The target is the polymerase nucleotidyl transferase domain-containing protein from Candidatus Viridilinea mediisalina.

Target sequence: MNTYPPIVANALDTLSLFCREWGIIEVALFGSVLRDDFHAASDIDLLVRFHDDVDYSLFDLVRMGDQLEAIFGRHVDIIDRKALEQSANPIRRNSIFDSAEVIYAER

Starting nanobody, numbered sequentially along the chain: EVQLQASGGGLVQAGGSLRLSCAASRSISSFNSMGWYRQAPGKQRELVASILSNGLTLYPDSVKGRFAISRDNAENTVYLQMNSLKPEDTAVYYCNTQIKGEGAFWGQGTQVTVSS

Structure prediction before any mutation:
Amino acid sequence: MNTYPPIVANALDTLSLFCREWGIIEVALFGSVLRDDFHAASDIDLLVRFHDDVDYSLFDLVRMGDQLEAIFGRHVDIIDRKALEQSANPIRRNSIFDSAEVIYAER
Amino acid sequence: EVQLQASGGGLVQAGGSLRLSCAASRSISSFNSMGWYRQAPGKQRELVASILSNGLTLYPDSVKGRFAISRDNAENTVYLQMNSLKPEDTAVYYCNTQIKGEGAFWGQGTQVTVSS
Repeated sequence: MNTYPPIVANALDTLSLFCREWGIIEVALFGSVLRDDFHAASDIDLLVRFHDDVDYSLFDLVRMGDQLEAIFGRHVDIIDRKALEQSANPIRRNSIFDSAEVIYAER
Repeated sequence: EVQLQASGGGLVQAGGSLRLSCAASRSISSFNSMGWYRQAPGKQRELVASILSNGLTLYPDSVKGRFAISRDNAENTVYLQMNSLKPEDTAVYYCNTQIKGEGAFWGQGTQVTVSS
């Protein structure tokens, strides 16, 4: 089992409830939070998969980011998995998919 | 460091209500989140209510619509209003908080017993 920074470990229960509210079925970490260069100024990068029935606005995405910042205690960048799958940049897309570590999964 | 004191538990008939209180030893206005967990004998502890610094409240499906978390910054206290109680809600209830840069802190539990 990977050891996450305490900021992530302490957030997992609340994150689970947040995900149910927004229809999120999977959350994975990627980026610096998984590496030794993660510091107090580092953002938390989340790859998020929504239930097929979810249709969110850009306003909803801003609200989700603000709520996740409250949950994690620092800025959170959200990448929608569906949007990443359709990205024209296959190197970035594959790098994120290959390195991502799932921290929440419904079902 | 912060000390949390949970109170308000007791014995109540099914369908009844209780209000739990969690008093903090210092200002709660800067806490990232506060929450209530419960643990029944032989079961894992579960989060049943959370209130975030921005006011968002979150609940699992098992208690949604019956439990309500709120905070009073002037009294440094977080409340859990529990309505329509069921025997399955019987547990020791704990409050906790997360404080940026300091980690998580836990109160002592208060027993809630719901009789059929």

Every structure and every verdict below is a computer model's opinion of the interface; nothing here has been measured in a laboratory.

Candidate 1: S50G, L56F, Y59M

Problem: Three CDR2 mutations enter the starting design together. S50G removes a small polar side chain, L56F puts an aromatic ring in place of an aliphatic chain, and Y59M does the reverse. Does the trio help?

Solution: No, it is predicted to strongly destabilize the complex. In the parent, S50 only grazes target T14, and G50 loses even that. F56 keeps L56's contact with Q67 and adds E21, while residue 59 stays at the edge of L17. These small changes don't explain so large a loss, and no single mutation can be blamed. The starting design remains the parent.

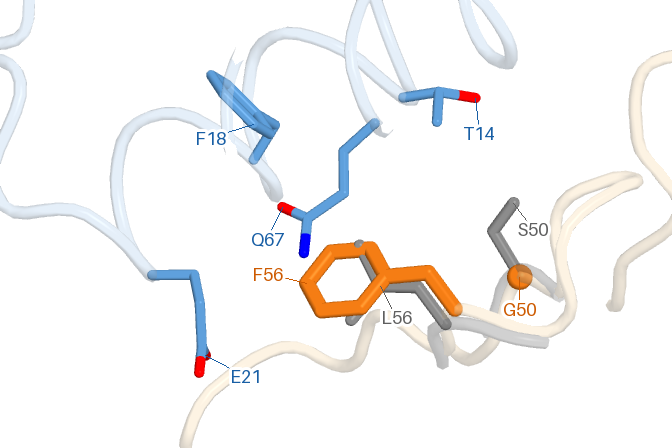
Close-up of L56F and S50G, with the old side chains gray, the new ones orange and target residues T14, F18, E21 and Q67 blue. Here and below, any dashes link polar atoms that lie close in one sampled model; the text follows the consensus of the predictions, so the two can differ.

Candidate 2: S50Y

Problem: What if S50, in CDR2, becomes a large aromatic residue instead?

Solution: S50Y alone is predicted to destabilize the complex strongly. The parent's serine sits lightly beside T14. With tyrosine, the model no longer settles on a placement it trusts, so no new contacts can be read. A likely reason is size, since tyrosine is far bulkier than serine. The parent is unchanged.

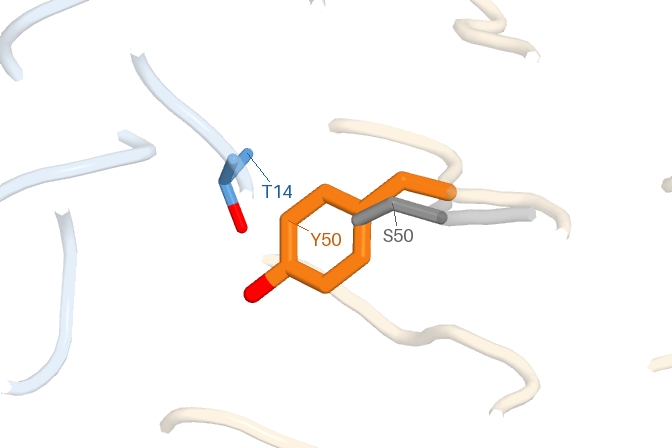
Close-up of S50Y beside target residue T14.

Candidate 3: L56F

Problem: Here the CDR2 mutation L56F is made by itself in the starting design. How does the complex respond to an aromatic ring at this position?

Solution: The complex is predicted to be stabilized. L56 already lies against target Q67, and F56 holds the same contact. Nearby, the binder's L52 now reaches Q67 too. Phenylalanine's larger nonpolar surface may cover this part of the helix better, though the change in contacts is modest. L56F is carried forward, and the design containing it becomes the parent.

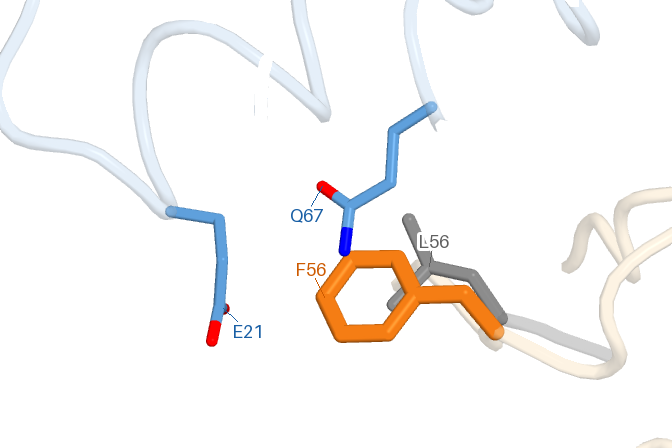
Close-up of L56F with target residues E21 and Q67.

Candidate 4: A104V

Problem: A104 is a small CDR3 residue. Can it grow into valine?

Solution: It can, with little consequence: A104V is predicted to leave stability about where it was. Both alanine and valine rest against target N10. The binder's Q98 stops touching the side of N10, yet the prediction hardly moves. Valine is only slightly larger than alanine, which may be why it is tolerated. The parent keeps A104.

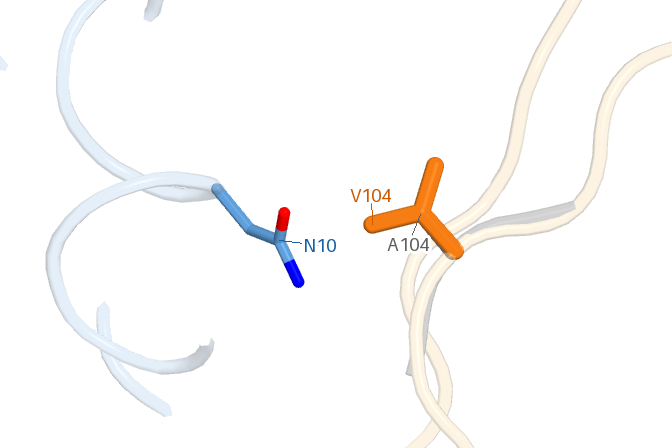
Close-up of A104V with target residue N10.

Candidate 5: N32A, N54D, K100Y

Problem: Three loops change at once. N32A trims a polar side chain in CDR1, N54D adds a negative charge in CDR2, and K100Y swaps a positive charge for an aromatic ring in CDR3. What is the combined effect?

Solution: Together they are predicted to stabilize the complex. N32 was marginal near E69, A70 and G73, whereas A32 sits directly on A70. N54 only grazed D66 and Q67, but D54 hydrogen-bonds to Q67. K100 touched G73, and Y100 covers both A70 and G73.

Q98, though unmutated, trades its contact with N10 for F72, and its side chain hydrogen-bonds to the backbone of I71 and F72. There are losses as well: Y37's hydrogen bond to D13 and D61's salt bridge with R20. The better nonpolar fit around A70 may contribute, but the three mutations aren't separated. All three join L56F in the new parent.

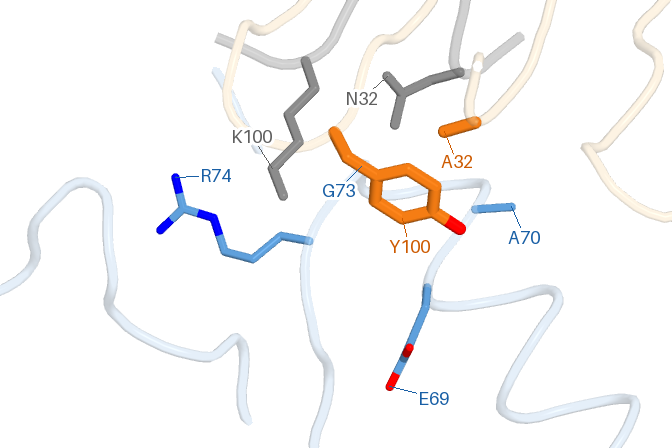
Close-up of K100Y and N32A with target residues E69, A70, G73 and R74.

Candidate 6: Q98G

Problem: How much does the parent depend on the side chain of Q98, in CDR3?

Solution: Very little, it seems, as Q98G is predicted to be neutral. Q98 bonds to the backbone of I71 and F72 and lies against F72, while G98, with no side chain, makes no steady contact. The lost contacts would suggest harm, so they don't explain the result. The parent keeps Q98.

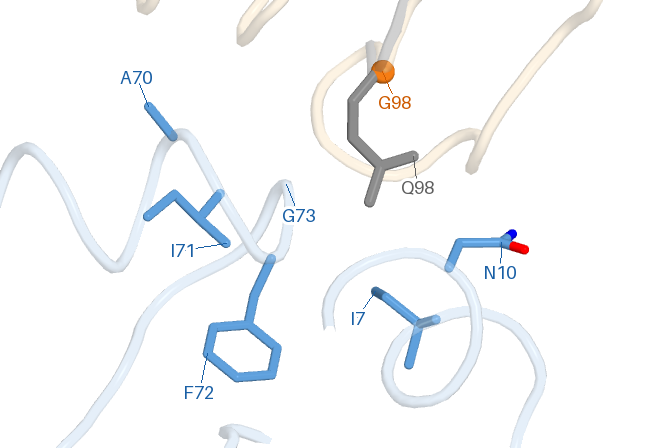
Close-up of Q98G with target residues I7, N10, A70, I71, F72 and G73.

Candidate 7: F56Q, L58F, Q98M

Problem: This candidate makes F56 polar and L58 aromatic in CDR2, and Q98 nonpolar in CDR3. Does the parent's interface survive?

Solution: It doesn't, and the complex is predicted to be strongly destabilized as the binder shifts on the target. Q56 leaves Q67 for L17. F58 gives up L17 and E21, keeps F18, and picks up T14 and I71. M98 exchanges I71 and F72 for W22. The framework suffers too: L47 and P60 lose L17, and K64 loses its salt bridge with E21. The shift fits the poor prediction, but which mutation causes it is unknown. The parent stands.

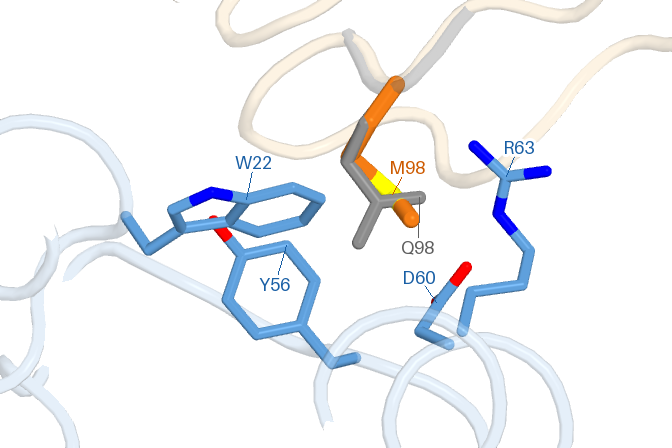
Close-up of Q98M, the old binder laid onto the new pose, with target residues W22, Y56, D60 and R63.

Candidate 8: L52F

Problem: Would an aromatic ring suit position 52, in the middle of CDR2?

Solution: L52F is predicted to be strongly destabilizing. On paper the contacts grow: L52 touches Q67 and I71, F52 adds A70, and F56 gains W22. Only A104's contact with N10 disappears. The bulkier ring may be crowded here, which a contact list wouldn't show. L52 stays in the parent.

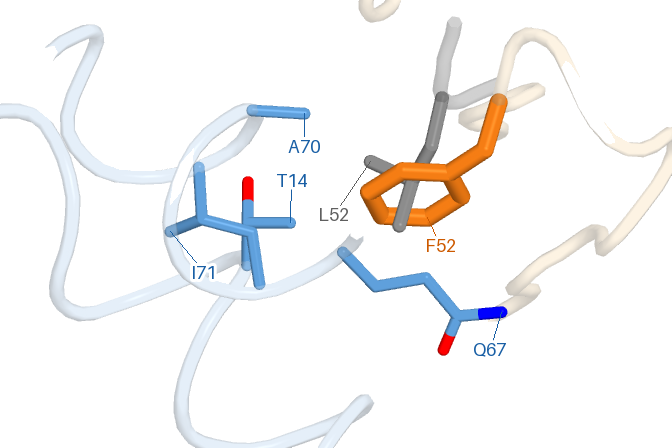
Close-up of L52F with target residues T14, Q67, A70 and I71.

Candidate 9: F56L

Problem: F56 came in with an earlier mutation. What happens if CDR2 goes back to leucine there, now that the parent has other changes?

Solution: Almost nothing: the complex is predicted to be about equally stable. F56 lies on Q67, while L56 turns to F18. Both residues are nonpolar and find a partner on the target, so the advantage of phenylalanine seen earlier appears to depend on the rest of the binder. F56 is retained.

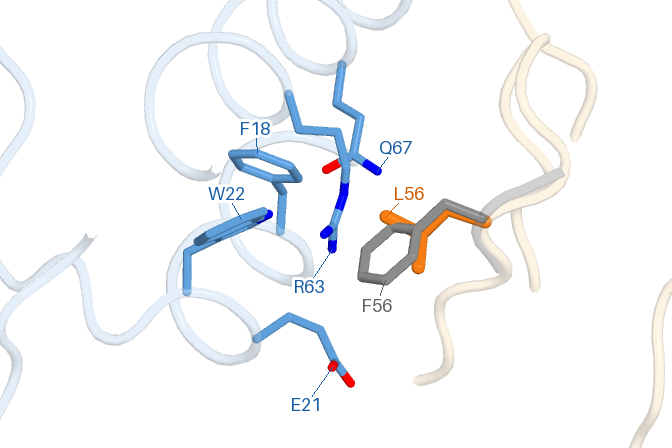
Close-up of F56L with target residues F18, E21, W22, R63 and Q67.

Candidate 10: A104G

Problem: A104 in CDR3 has been enlarged before. Can it shrink to glycine?

Solution: Stability is predicted to stay about the same. A104 rests on N10, and G104 only skims it. Meanwhile Q98 gains a side-chain hydrogen bond to the backbone of I7, which may offset the loss. The parent doesn't change.

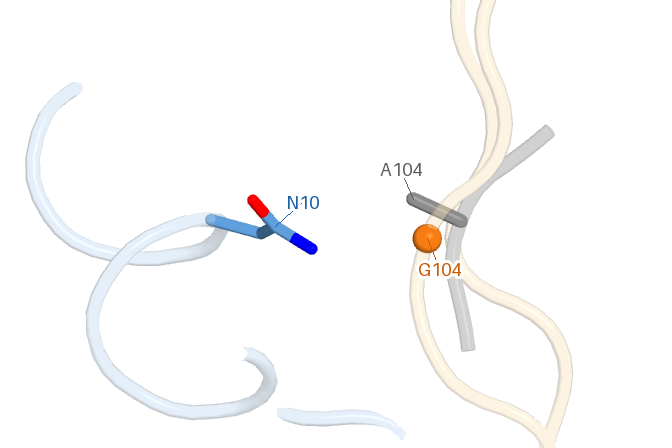
Close-up of A104G with target residue N10.

Candidate 11: I99T

Problem: I99, in CDR3, is nonpolar. Does a smaller, more polar threonine matter?

Solution: The prediction is again neutral. Both I99 and T99 sit at the fringe of G73, so the site itself has little to lose. Around it, Q98 drops its hydrogen bonds to the backbone of I71 and F72, and Y100 leaves A70. Why those losses cost nothing isn't clear from the contacts. I99 stays.

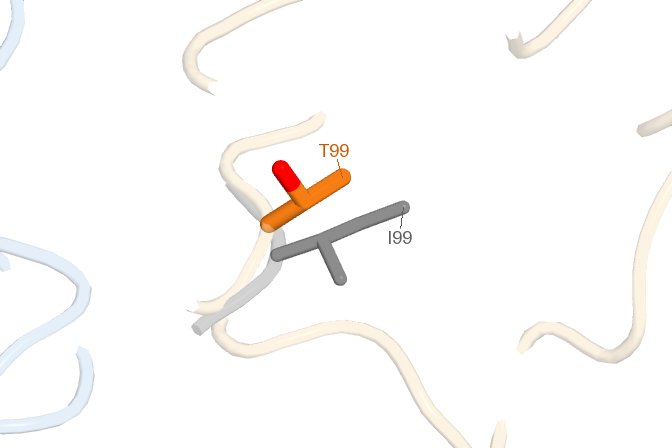
Close-up of I99T, with no target residue near enough to be drawn.

Candidate 12: S33Q, S53G, L58I

Problem: S33Q lengthens a polar side chain in CDR1, S53G removes one in CDR2, and L58I only changes where a CDR2 side chain branches. Is this a gentle set?

Solution: Far from it, since the set is predicted to destabilize the complex strongly. Q33 gains a hydrogen bond to the backbone of I71, where S33 merely brushed A70. G53 loses S53's slight contact with A70. I58 keeps L17 and F18 but gives up E21, and F56 adds F18. The contacts don't account for the size of the drop, and the mutations can't be told apart. The parent remains.

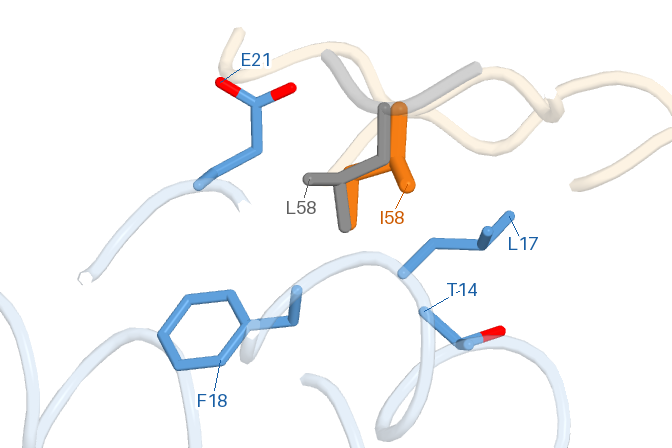
Close-up of L58I with target residues T14, L17, F18 and E21.

Candidate 13: A32F, D54A, F56L

Problem: A32F places a large ring in CDR1, while D54A and F56L trim CDR2. Can the ring make up for what is trimmed?

Solution: Apparently not, as the candidate is predicted to destabilize the complex. F32 extends A32's contact with A70 to F72 and G73, but A54 loses the hydrogen bond to Q67. L56 touches F18 as well as Q67. Q98 returns from I71 and F72 to N10, Y37 regains its bond to D13, and L52 leaves Q67. F56L alone is neutral in this parent, so suspicion falls on A32F, D54A or the combination. None is kept.

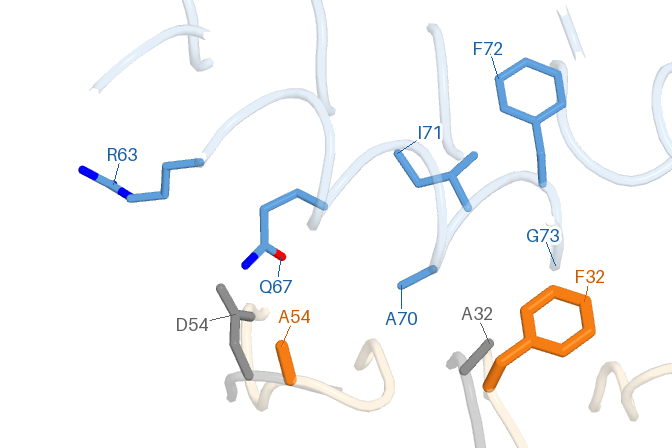
Close-up of A32F and D54A with target residues R63, Q67, A70, I71, F72 and G73.

Candidate 14: L52D, G101S, A104V

Problem: L52D puts a negative charge in CDR2, while G101S and A104V slightly enlarge two CDR3 residues. How does the parent take it?

Solution: Badly, with strong destabilization predicted. L52 touches Q67 and I71, but D52 touches only A70. S101 preserves G101's backbone-to-backbone hydrogen bond with G73, and V104 stays on N10. D54 loses its bond to Q67, and Y100 loses A70. A charged residue is a poor substitute for leucine beside I71, which may be part of the cause, though the trio isn't separated. The parent is kept.

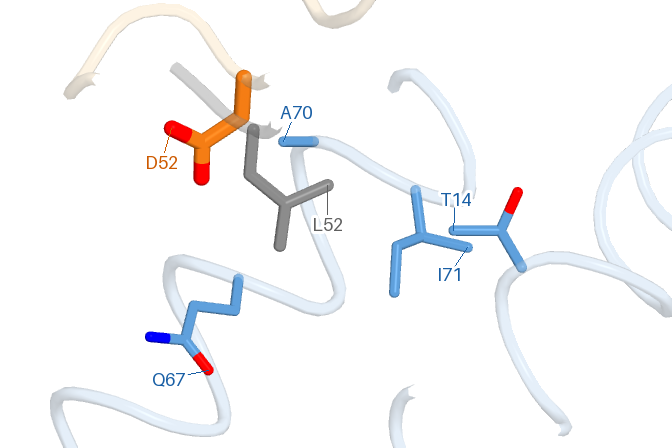
Close-up of L52D with target residues T14, Q67, A70 and I71.

Candidate 15: Y100W

Problem: Y100 in CDR3 is aromatic. Is a still larger aromatic better?

Solution: Y100W is predicted to leave the complex about as stable as before. Y100 covers A70 and G73, and W100 spreads onto E69 and R74 as well. The wider contact brings no clear gain. Both are aromatic, which may be what counts here. Y100 stays.

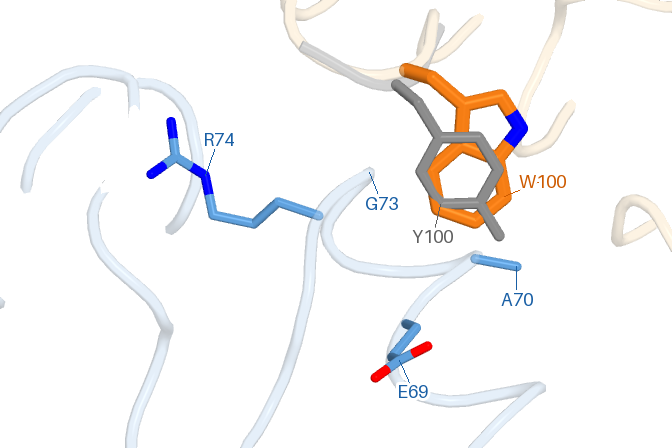
Close-up of Y100W with target residues E69, A70, G73 and R74.

Candidate 16: D54E, L58I, I99L

Problem: Each mutation is conservative: D54E keeps the charge and L58I the nonpolar character in CDR2, as I99L does in CDR3. Is the complex indifferent?

Solution: It isn't; this candidate is predicted to be destabilizing. D54 bonds to Q67, but the longer E54 makes no steady contact. I58 retains L17 and F18 without E21, and residue 99 remains marginal at G73. Losing the Q67 bond and the E21 contact fits the result, but the shares can't be assigned. The parent is unchanged.

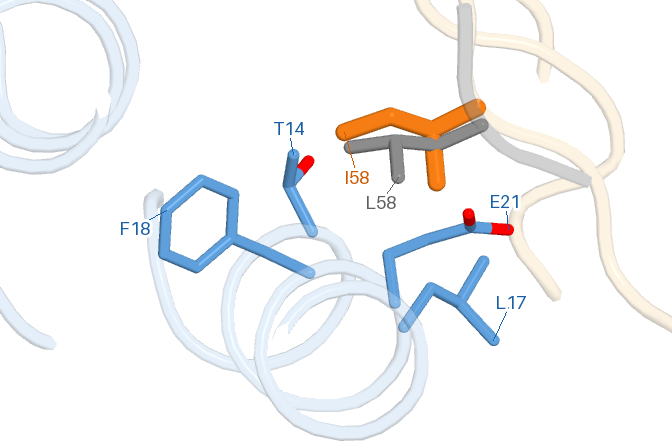
Close-up of L58I with target residues T14, L17, F18 and E21.

Candidate 17: F56L, Q98N, Y100F

Problem: F56L revisits CDR2, while in CDR3 Q98N shortens a side chain and Y100F removes a hydroxyl. Do three mild mutations add up?

Solution: They barely register, with stability predicted to be about the same. L56 moves from Q67 to F18. N98 keeps a hydrogen bond to the backbone of I71 but loses F72. F100 holds A70 and G73 and adds E69, so the tyrosine hydroxyl may not be needed. Even the loss of K64's salt bridge with E21 leaves the prediction level. The parent is retained.

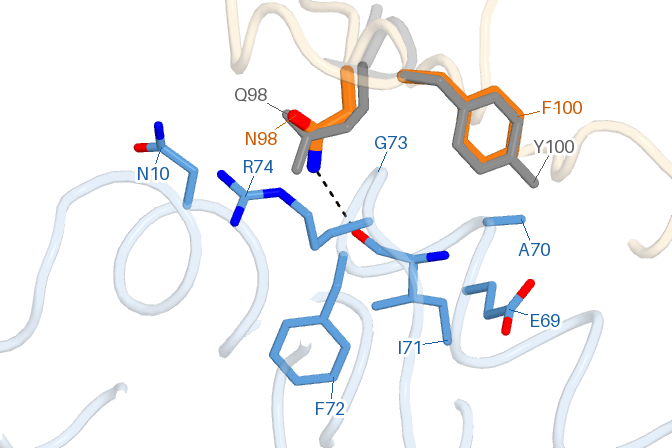
Close-up of Q98N and Y100F with target residues N10, E69, A70, I71, F72, G73 and R74.

Candidate 18: A32L

Problem: Does CDR1 gain from a larger nonpolar residue at position 32, tested alone?

Solution: A32L is predicted to destabilize the complex. L32 touches G73 as well as A70, F56 gains W22, D61 gains a salt bridge with R20, and Y100 reaches R74. Against that, Y100 leaves A70, Q98 leaves F72 and A104 leaves N10. The extra bulk may disturb the neighboring CDR3 contacts. A32 is kept.

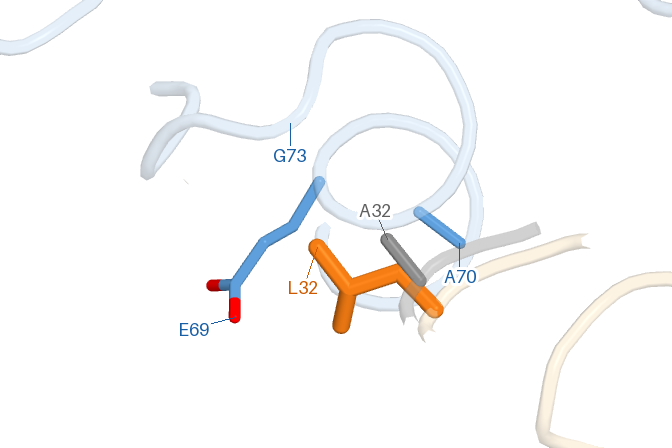
Close-up of A32L with target residues E69, A70 and G73.

Candidate 19: S50K

Problem: Can a long, positively charged side chain at position 50 of CDR2 make more of T14?

Solution: It does make more contact, yet it is predicted to strongly destabilize the complex. S50 only skirts T14, while K50 lies fully against it. As the added contact brings no benefit, the site may simply lack room for a long side chain. S50 remains.

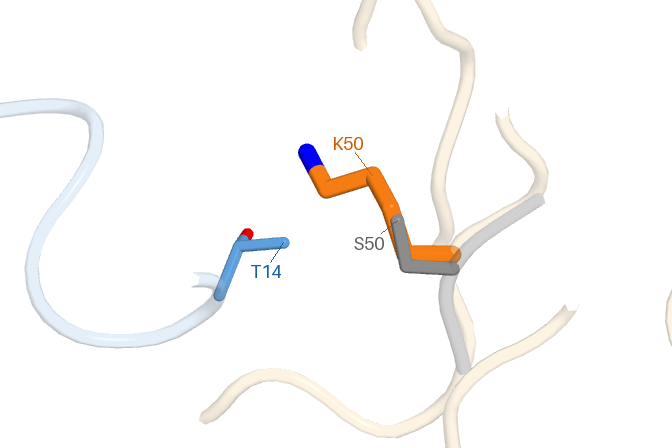
Close-up of S50K with target residue T14.

The overall best is candidate 5, which carries N32A, N54D, L56F and K100Y and is predicted to be far more stable in complex than the starting design.

Best design: EVQLQASGGGLVQAGGSLRLSCAASRSISSFASMGWYRQAPGKQRELVASILSDGFTLYPDSVKGRFAISRDNAENTVYLQMNSLKPEDTAVYYCNTQIYGEGAFWGQGTQVTVSS

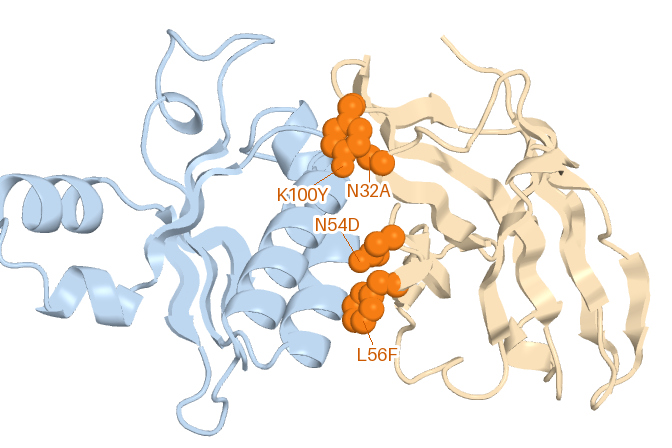
The whole final complex, with the target pale blue, the binder pale orange and the side chains that differ from the start as orange spheres.

What this target wants from a binder

The predictions favor a nonpolar CDR2 center against the target's helices. L52 is the clearest case: phenylalanine alone is strongly unfavorable, and aspartate fares badly within a group. L58, over L17, F18 and E21, also looks best left alone, though its replacements were only tried in company. Position 56 accepts phenylalanine or leucine.

Small residues are favored at two sites. S50 should stay small, since tyrosine and lysine each do great harm alone. At 32, alanine suits A70 better than leucine does, and phenylalanine appears only in an unfavorable group.

D54 pairs with Q67, and both groups that lose this bond by mutating it do worse, but its own share is unproven. Position 100 favors an aromatic residue over A70 and G73, with tyrosine and tryptophan about equal. Positions 98 and 104 are more forgiving, so they offer room for change but little expected gain.

The framework residues Y37, L47, P60 and K64 also line the interface, but none was mutated. Above all, the predictions warn against judging a mutation by added contact alone: L52F, A32L and S50K all touch more of the target at their own positions, and all are predicted to do worse.